The target was a UspA domain-containing protein from Mangrovactinospora gilvigrisea, or possibly one domain of it: MYGTILAALDTTPEGDRVLEQAAGLAKATGARVRVLHVRAADVTIGAAVEEEEESASKEFLDGAVARLRDQGVDADGELAESIRPLLPQAVMDAVEGAGADLLVLGRRRHGAVASLIVGSVADGVAHRTDVPVLLVP

The starting binder was an antibody Fv with a heavy chain (HC) and a light chain (LC): VH: EVQLQQSGAELVRPGASVKLSCTASGFEDPSYYMHWVKQRPEQGLEWIGRIIIRSGRTEYDPSFQGKATITADTSSNTAYLELSSLTSEDTAVYYCTREDWGSPGGMAYWGQGTSVTVSS VL: DIQMTQSPASLSASVGETVTITCRASGNVYGYVAWYQQKQGKSPQLLVYNADNLADGVPSRFSGSGSGTQYSLKINSLQPEDFGSYYCQHRGFHFHLTFGGGTKLEVK

Here is the predicted structure of the unmutated complex.
Amino acid sequence: MYGTILAALDTTPEGDRVLEQAAGLAKATGARVRVLHVRAADVTIGAAVEEEEESASKEFLDGAVARLRDQGVDADGELAESIRPLLPQAVMDAVEGAGADLLVLGRRRHGAVASLIVGSVADGVAHRTDVPVLLVP
Amino acid sequence: EVQLQQSGAELVRPGASVKLSCTASGFEDPSYYMHWVKQRPEQGLEWIGRIIIRSGRTEYDPSFQGKATITADTSSNTAYLELSSLTSEDTAVYYCTREDWGSPGGMAYWGQGTSVTVSS
Amino acid sequence: DIQMTQSPASLSASVGETVTITCRASGNVYGYVAWYQQKQGKSPQLLVYNADNLADGVPSRFSGSGSGTQYSLKINSLQPEDFGSYYCQHRGFHFHLTFGGGTKLEVK
């Protein structure tokens, strides 16, 4: 069964469903949860343009972790920053860094991440994680 | 028994390179962030960078770009710190450190430190 | 990124006194602050994580507090083994760490 779940969230309603699915699985299995929020930055000449202030990113992450802890889930948070083309790599790095054996993410916003992970399994030799992915609609 | 075991003291010449090691044992989790921290004599702690041991992906403080190279060997659960083009400013104790899940955000485990002396 | 300004740089106190060490962050860090003790010739030891949680084995005379940009480590009724150096630390994006400049706590 799963020992560590990585839940990749954003600030949309889809993120709420991701969090609740991770919580349900954690309660059923005894898994701990690492909540990941990646602050996306836009690539601009000479500088990244931030759509979300750093303090808002930290506050959002803390709120999500607290919701899991209020339900008795052993949870922690990870905050990362990435430009959008590198978002799949940021998620994969967090999976590896947490030692996660399950990744939970939203289908609409993170579908490219799921496709990358599935593709790496098909390659058979790449330095990829074999971590199951749960896509939340 | 959980521990971070670092390689022994180094005495090196200016301009040379040195590679330090830190081996983790007794931890239940297979992948964690491993950090390297520098402390010059009678000075504070400076974060050098960290690595995700399983993937080898790194992040560095900008002041150590080009000076430090962090690598890992997943099979031996060992992280390495290579310092290049050594000068007297590199004389320091170097620590490896990592967090524990039970104390998130805090570095609960520290190696014993490796003393590097650059003799001119 | 975030800078941590620790004060005072040095502090003299007697056994039995209560002392407070502070860190100011250059921006809101929402409690992602840890505190360490380092005795002469030894590795740092974690005291407090997430601003106010004591690490395992740390005596209850230590406490952390703070929010926003202001964080403190308080040591009630100093014991002889408490003298040494203290550091605050912030954990940022991608697990980047930033340490404060340190506070040397000496016997008066």

Residues are numbered sequentially along each chain, and those without an HC or LC prefix belong to the target. The site spanned exposed strands, including Arg32 to Arg34 and Ala75 to Glu81, and the flanking helices. The heavy chain faced Arg32 and the helix bearing Asp93, Glu96 and Gly97, while the light chain lay along Leu79 and the helix bearing Lys58. All structures and binding effects described here were calculated, and only experiments could confirm them.

The first design combined HC Arg57Tyr + LC Phe93Leu. The arginine had formed a salt bridge with Asp93, and the phenylalanine had rested against Arg39, Glu54 and Leu79 to Glu81. Predicted affinity fell sharply from that of the starting design, and no reliable binding mode emerged. Losing either the charge pair or the ring could have been responsible.

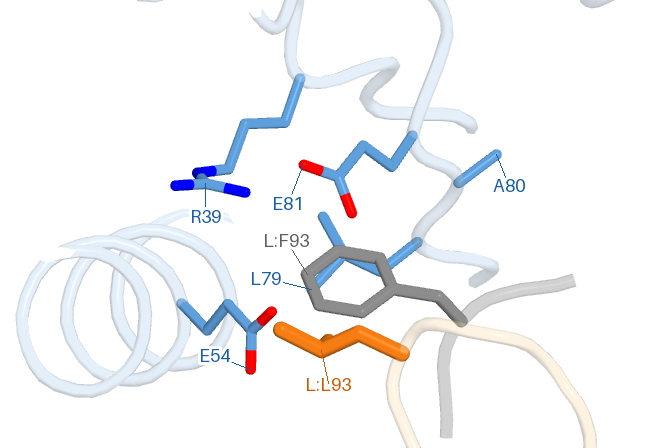
LC Phe93Leu near Arg39, Glu54 and Leu79 to Glu81, with the old side chain gray, the new one orange and target residues blue. Dashes in these pictures mark polar contacts in a single prediction; a bond that most other predictions lack is treated as absent in the text.

LC Phe93Asn changed that same ring alone. The calculation strongly disfavored it and could not place the antibody with confidence. A small polar amide probably could not replace the broad nonpolar surface against Leu79 and Ala80.

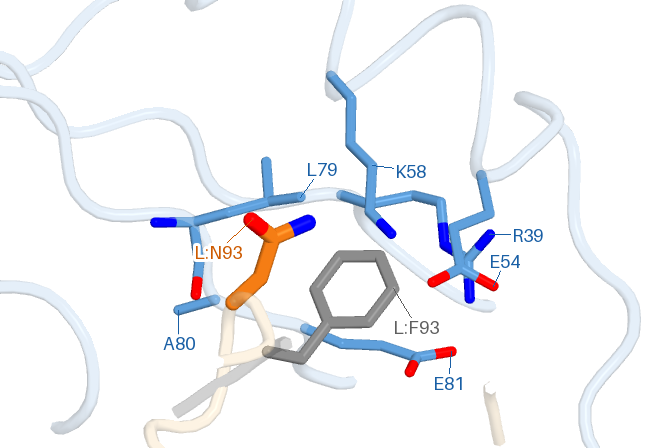
LC Phe93Asn laid onto the earlier pose, near Arg39, Glu54, Lys58 and Leu79 to Glu81.

LC His94Lys replaced a residue that hydrogen-bonded to the backbone of Leu79 and Glu81 and touched Ala80. Predicted binding was much weaker, with no dependable pose. A flexible lysine may have fitted the strand edge less well than the compact imidazole, despite the nearby acid.

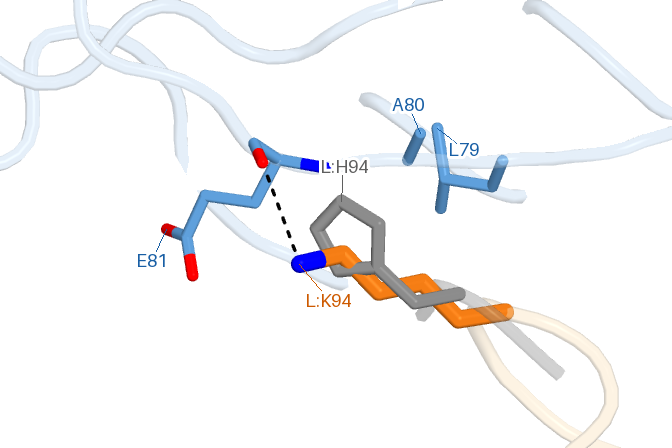
LC His94Lys beside Leu79, Ala80 and Glu81.

HC Ser31Lys + HC Arg57Asn altered a serine that only grazed Glu96 to Gly99, together with the salt-bridge partner of Asp93. Predicted affinity dropped steeply, and the complex was left uncertain. Asparagine could not supply the charge pair, although the lysine may also have contributed.

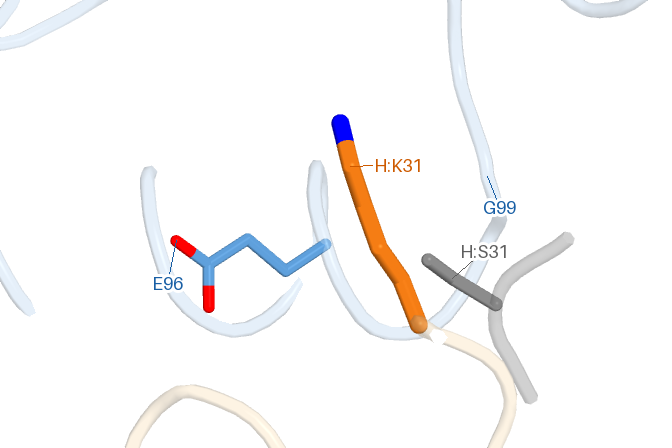
HC Ser31Lys beside Glu96 and Gly99.

HC Tyr33Thr shortened a side chain that hydrogen-bonded to Glu78 and lay against Gly97. Predicted binding was weaker. Threonine only brushed Gly97, and the antibody shifted, bringing HC Arg57 into a salt bridge with Glu96. The shorter side chain apparently could not carry its hydroxyl as far as Glu78.

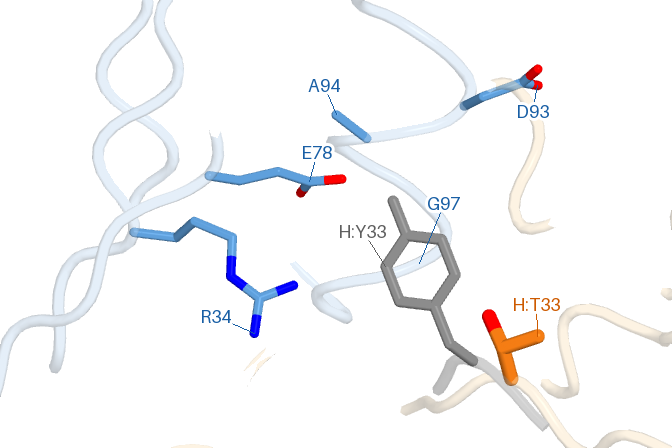
HC Tyr33Thr among Arg34, Glu78, Asp93, Ala94 and Gly97.

LC Phe93Ser, again made in the starting design, exchanged the ring beside Leu79 for a small hydroxyl-bearing side chain. It was heavily disfavored by the calculation and yielded no trustworthy pose. As with asparagine, lost nonpolar bulk was the likely cause.

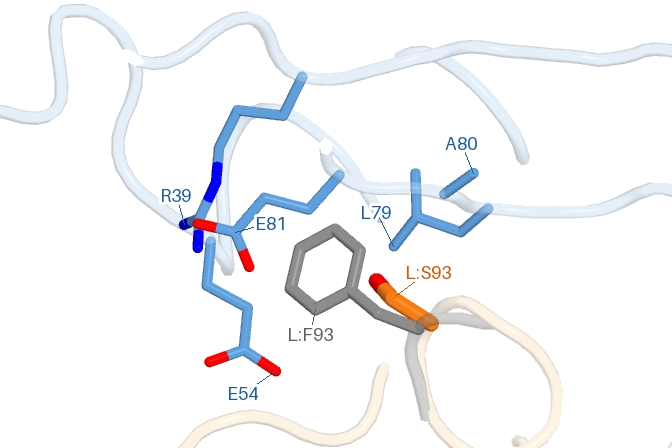
LC Phe93Ser laid onto the earlier pose, near Arg39, Glu54 and Leu79 to Glu81.

HC Tyr32Asn replaced a tyrosine that hydrogen-bonded to Arg32. Predicted affinity rose, and this became the best design so far. The asparagine lay against Gly97 and made a backbone-to-backbone hydrogen bond with it, while HC Trp101 gained contact with Ala75 and lost a hydrogen bond to Asp74. Because the new bond used the main chain, the smaller residue probably helped by letting the loop settle against the helix end.

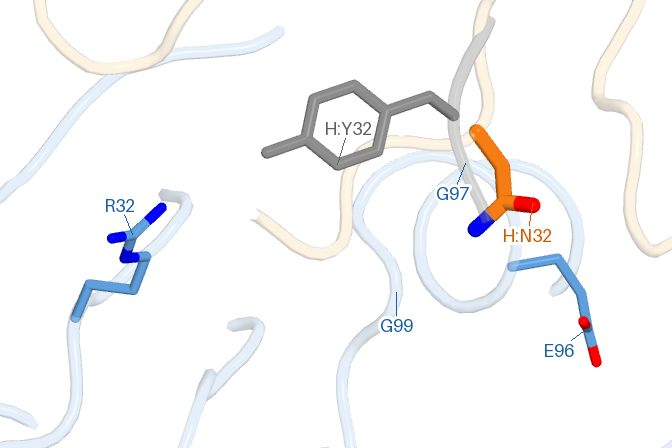
HC Tyr32Asn near Arg32, Glu96, Gly97 and Gly99.

With HC Tyr32Asn carried forward, LC Phe93Gly removed the side chain that covered Leu79 to Glu81 and now also reached Ser57. Predicted binding was far weaker. Glycine scarcely met Leu79, and the heavy chain also lost contacts with Ala75, Glu78 and Gly97. The ring therefore seemed to steady the wider interface.

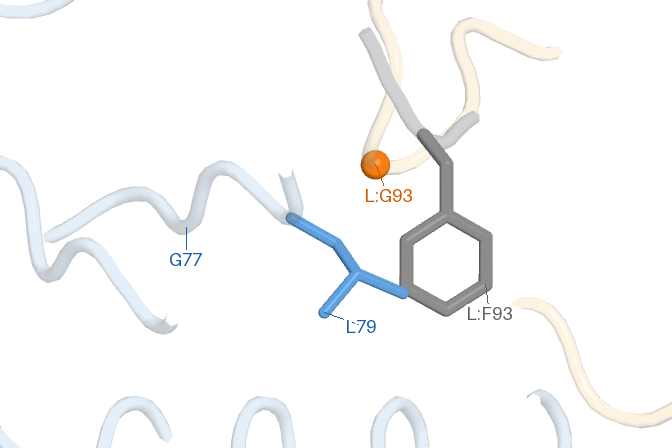
LC Phe93Gly near Gly77 and Leu79, with the old binder laid onto the new pose.

HC Arg57Glu + LC Phe93Leu reversed the charge paired with Asp93 and trimmed the ring spanning Arg39, Glu54 and the Leu79 strand. Predicted affinity fell below that of the best design so far. The glutamate sat close to Asp93, where repulsion would be expected, and leucine kept Leu79 to Glu81 but no longer reached Arg39, Glu54 or Ser57. Either change could have explained the loss.

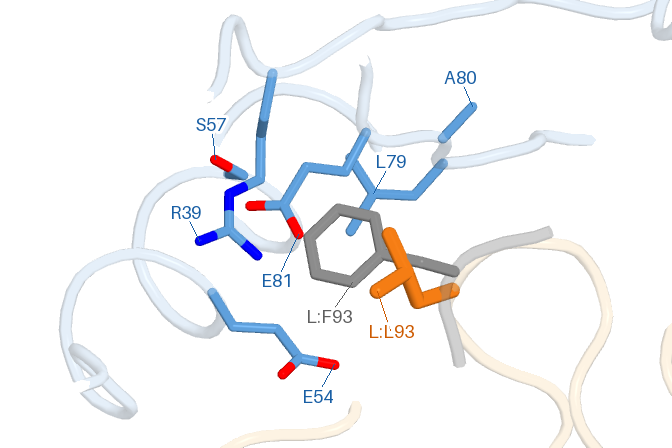
LC Phe93Leu near Arg39, Glu54, Ser57 and Leu79 to Glu81.

HC Arg57Tyr, now on its own, replaced the arginine that touched Gln89 and paired with Asp93. The calculation disfavored it by a wide margin. Tyrosine made only glancing contact with Asp93, and LC His94 lost its bond to the Glu81 backbone. The salt bridge probably mattered, although the contacts did not explain why this mutation cost more than the preceding pair with its charge reversal.

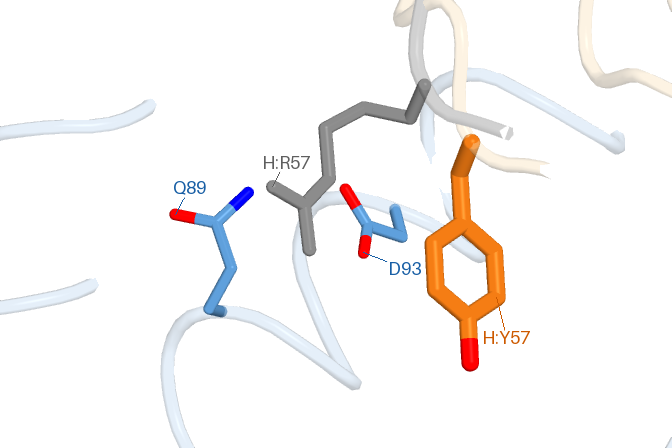
HC Arg57Tyr beside Gln89 and Asp93.

HC Ser103Ala + LC Gly92Ser changed a serine with no persistent target contact and a glycine that only skimmed Leu79. Predicted binding was stronger, making this the best design so far. Neither new residue touched the target consistently. However, LC Tyr32 gained hydrogen bonds to Arg69 and Asp76, and LC Phe93 came against Lys58, while HC Glu99 lost its salt bridge with Arg34. An indirect effect on loop shape was plausible, but neither mutation could be credited separately.

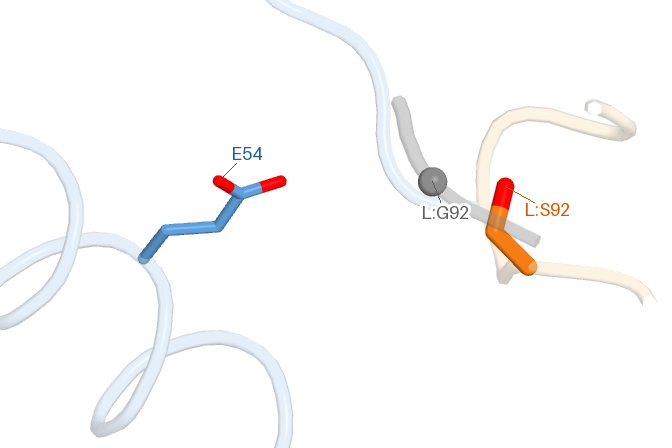
LC Gly92Ser near Glu54.

Both mutations were retained when HC Arg57Asp + LC Phe93Tyr was introduced. The arginine still paired with Asp93, while the phenylalanine now lay between Lys58, Leu61 and Asp62 on one side and Gly77 to Leu79 on the other. Predicted affinity fell greatly. Tyrosine kept most of these contacts and hydrogen-bonded to Asp62, but the new aspartate faced the like charge of Asp93, and LC Tyr32 lost its bonds to Arg69 and Asp76. Repulsion was a likely contributor, though the added hydroxyl may also have been disruptive.

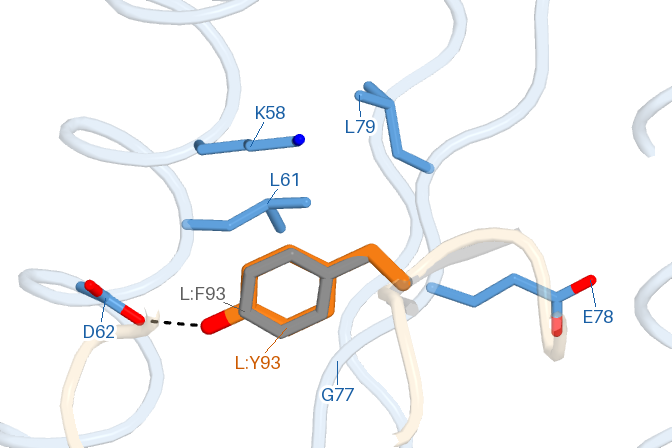
LC Phe93Tyr among Lys58, Leu61, Asp62 and Gly77 to Leu79.

LC His94Arg replaced the histidine, which at this stage hydrogen-bonded to Glu54 and the Leu79 backbone and touched Glu81. It was strongly disfavored by the calculation. Arginine found no lasting contact, the antibody moved, and HC Tyr33 lost its bond to Glu78. Together with the lysine result, this suggested that a long cation could not reproduce the fit of histidine.

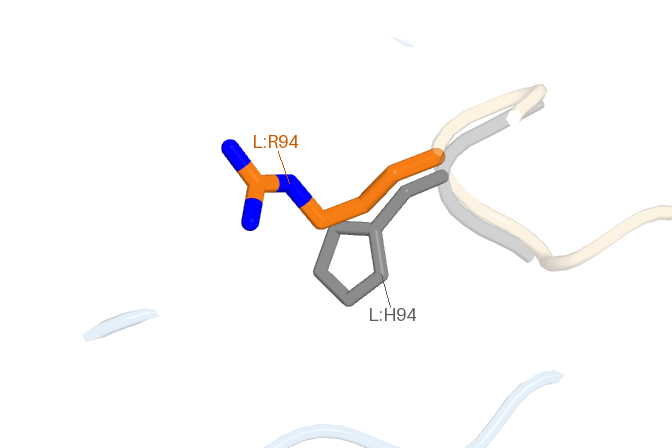
LC His94Arg, with the old binder laid onto the new pose and no target residue close enough to be drawn.

HC Arg57His + LC Tyr30Gln altered the partner of Asp93 and a tyrosine lying along Lys58, Glu59 and Asp62. Predicted binding was considerably weaker. In a shifted pose, histidine made no stable contact, and glutamine met Glu54 through a backbone hydrogen bond. Loss of the salt bridge, the aromatic cover on the helix, or both may have displaced the antibody.

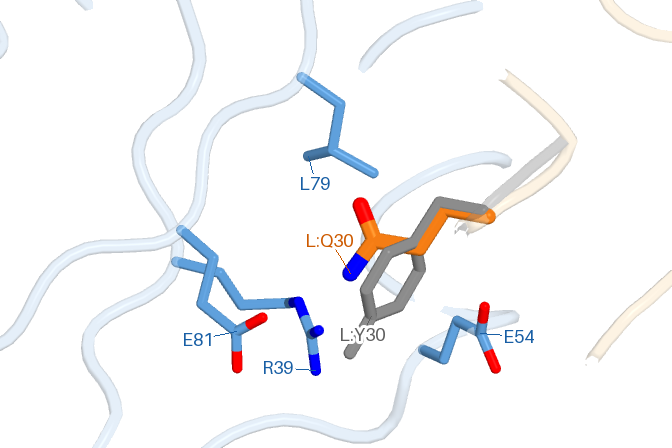
LC Tyr30Gln near Arg39, Glu54, Leu79 and Glu81, with the old binder laid onto the new pose.

HC Ser55Arg + LC Asn50Val changed a serine resting on Glu96 and an asparagine in marginal contact with Arg69. The result was a large fall in predicted affinity. The arginine formed a salt bridge with Asp130, outside the original site, and valine did not engage the target. As the pose moved, HC Ile52 left Asp93 and Gly97, and HC Tyr33 lost its bond to Glu78. The new charge pair apparently did not repay these losses, which could not be assigned to either mutation.

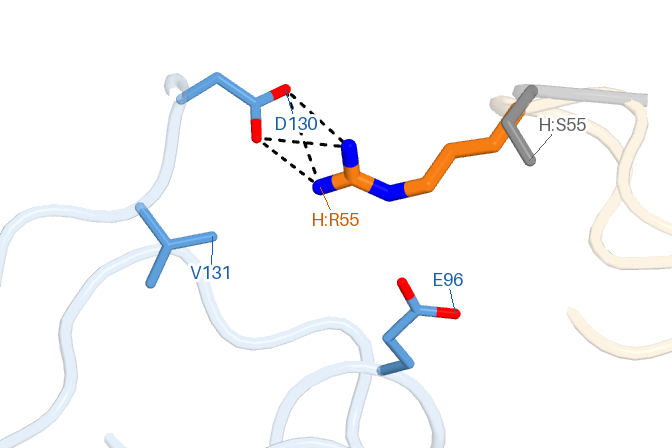
HC Ser55Arg near Glu96, Asp130 and Val131, with the old binder laid onto the new pose.

LC Tyr32Glu replaced the tyrosine that hydrogen-bonded to Arg69 and Asp76. Predicted binding weakened markedly. Glutamate held no steady contact, and HC Ile52 lost touch with Gly97. A tyrosine hydroxyl can both donate and accept hydrogen bonds, whereas a shorter carboxylate would probably struggle to reach Arg69 and be repelled by Asp76.

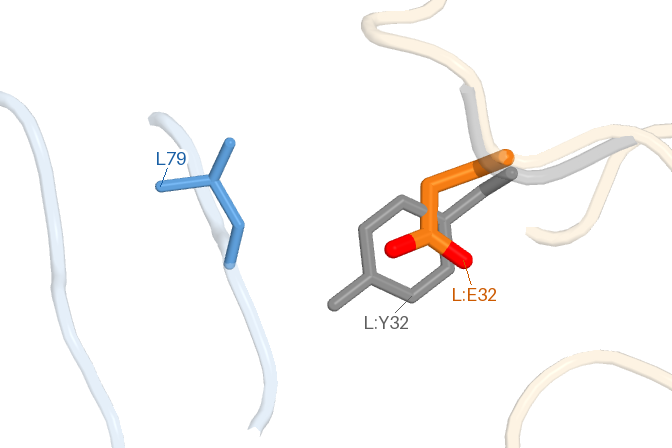
LC Tyr32Glu near Leu79, with the old binder laid onto the new pose.

HC Trp101Asp exchanged an indole that spread across Thr4, Arg32 to Arg34 and Asp74 to Asp76. The calculation strongly disfavored it and produced no convincing complex. Despite the nearby arginines, aspartate probably offered too little surface and brought an unwelcome charge toward Asp74 and Asp76.

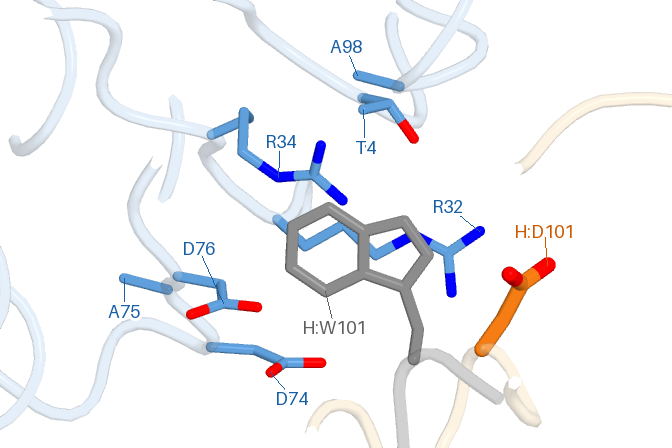
HC Trp101Asp laid onto the earlier pose, near Thr4, Arg32, Arg34, Asp74 to Asp76 and Ala98.

The best design overall carried HC Tyr32Asn + HC Ser103Ala + LC Gly92Ser. Its interface was modelled with confidence, and its predicted binding was far stronger than at the start. Its sequence was: VH: EVQLQQSGAELVRPGASVKLSCTASGFEDPSNYMHWVKQRPEQGLEWIGRIIIRSGRTEYDPSFQGKATITADTSSNTAYLELSSLTSEDTAVYYCTREDWGAPGGMAYWGQGTSVTVSS VL: DIQMTQSPASLSASVGETVTITCRASGNVYGYVAWYQQKQGKSPQLLVYNADNLADGVPSRFSGSGSGTQYSLKINSLQPEDFGSYYCQHRSFHFHLTFGGGTKLEVK

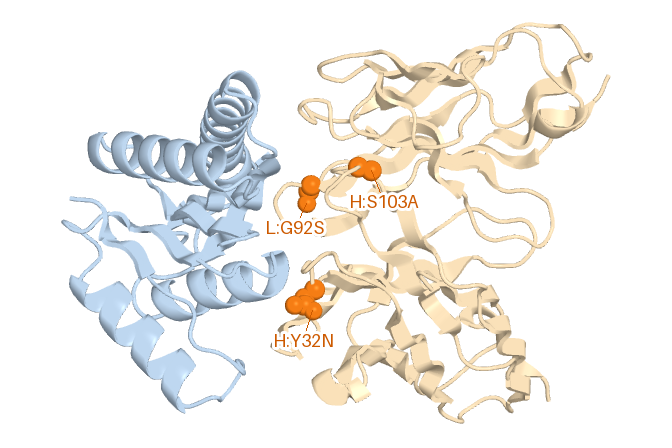
The whole final complex, with the target pale blue, the binder pale orange and the side chains that differ from the start as orange spheres.

Taken together, the predictions favored broad aromatic side chains over the exposed strands: HC Trp101 across Arg32 to Arg34 and Asp74 to Asp76, and LC Phe93 between the Leu79 strand and the Lys58 helix. They also favored polar groups with the reach and shape to meet specific partners, namely HC Arg57 at Asp93, HC Tyr33 at Glu78, LC Tyr32 at Arg69 and Asp76, and LC His94 at Glu54 and the Leu79 backbone. At HC position 32, asparagine was preferred to tyrosine and was accompanied by backbone pairing with Gly97. Alanine at HC position 103 and serine at LC position 92 were favored as a pair, probably through loop shape.

The predictions argued against shrinking the aromatic anchors, giving up the arginine opposite Asp93, or placing acids beside Asp76 and Asp93. Although the site was rich in acidic residues, none of the designs that added a lysine or arginine was favored, which suggested that positive charge helped only where it suited the local geometry.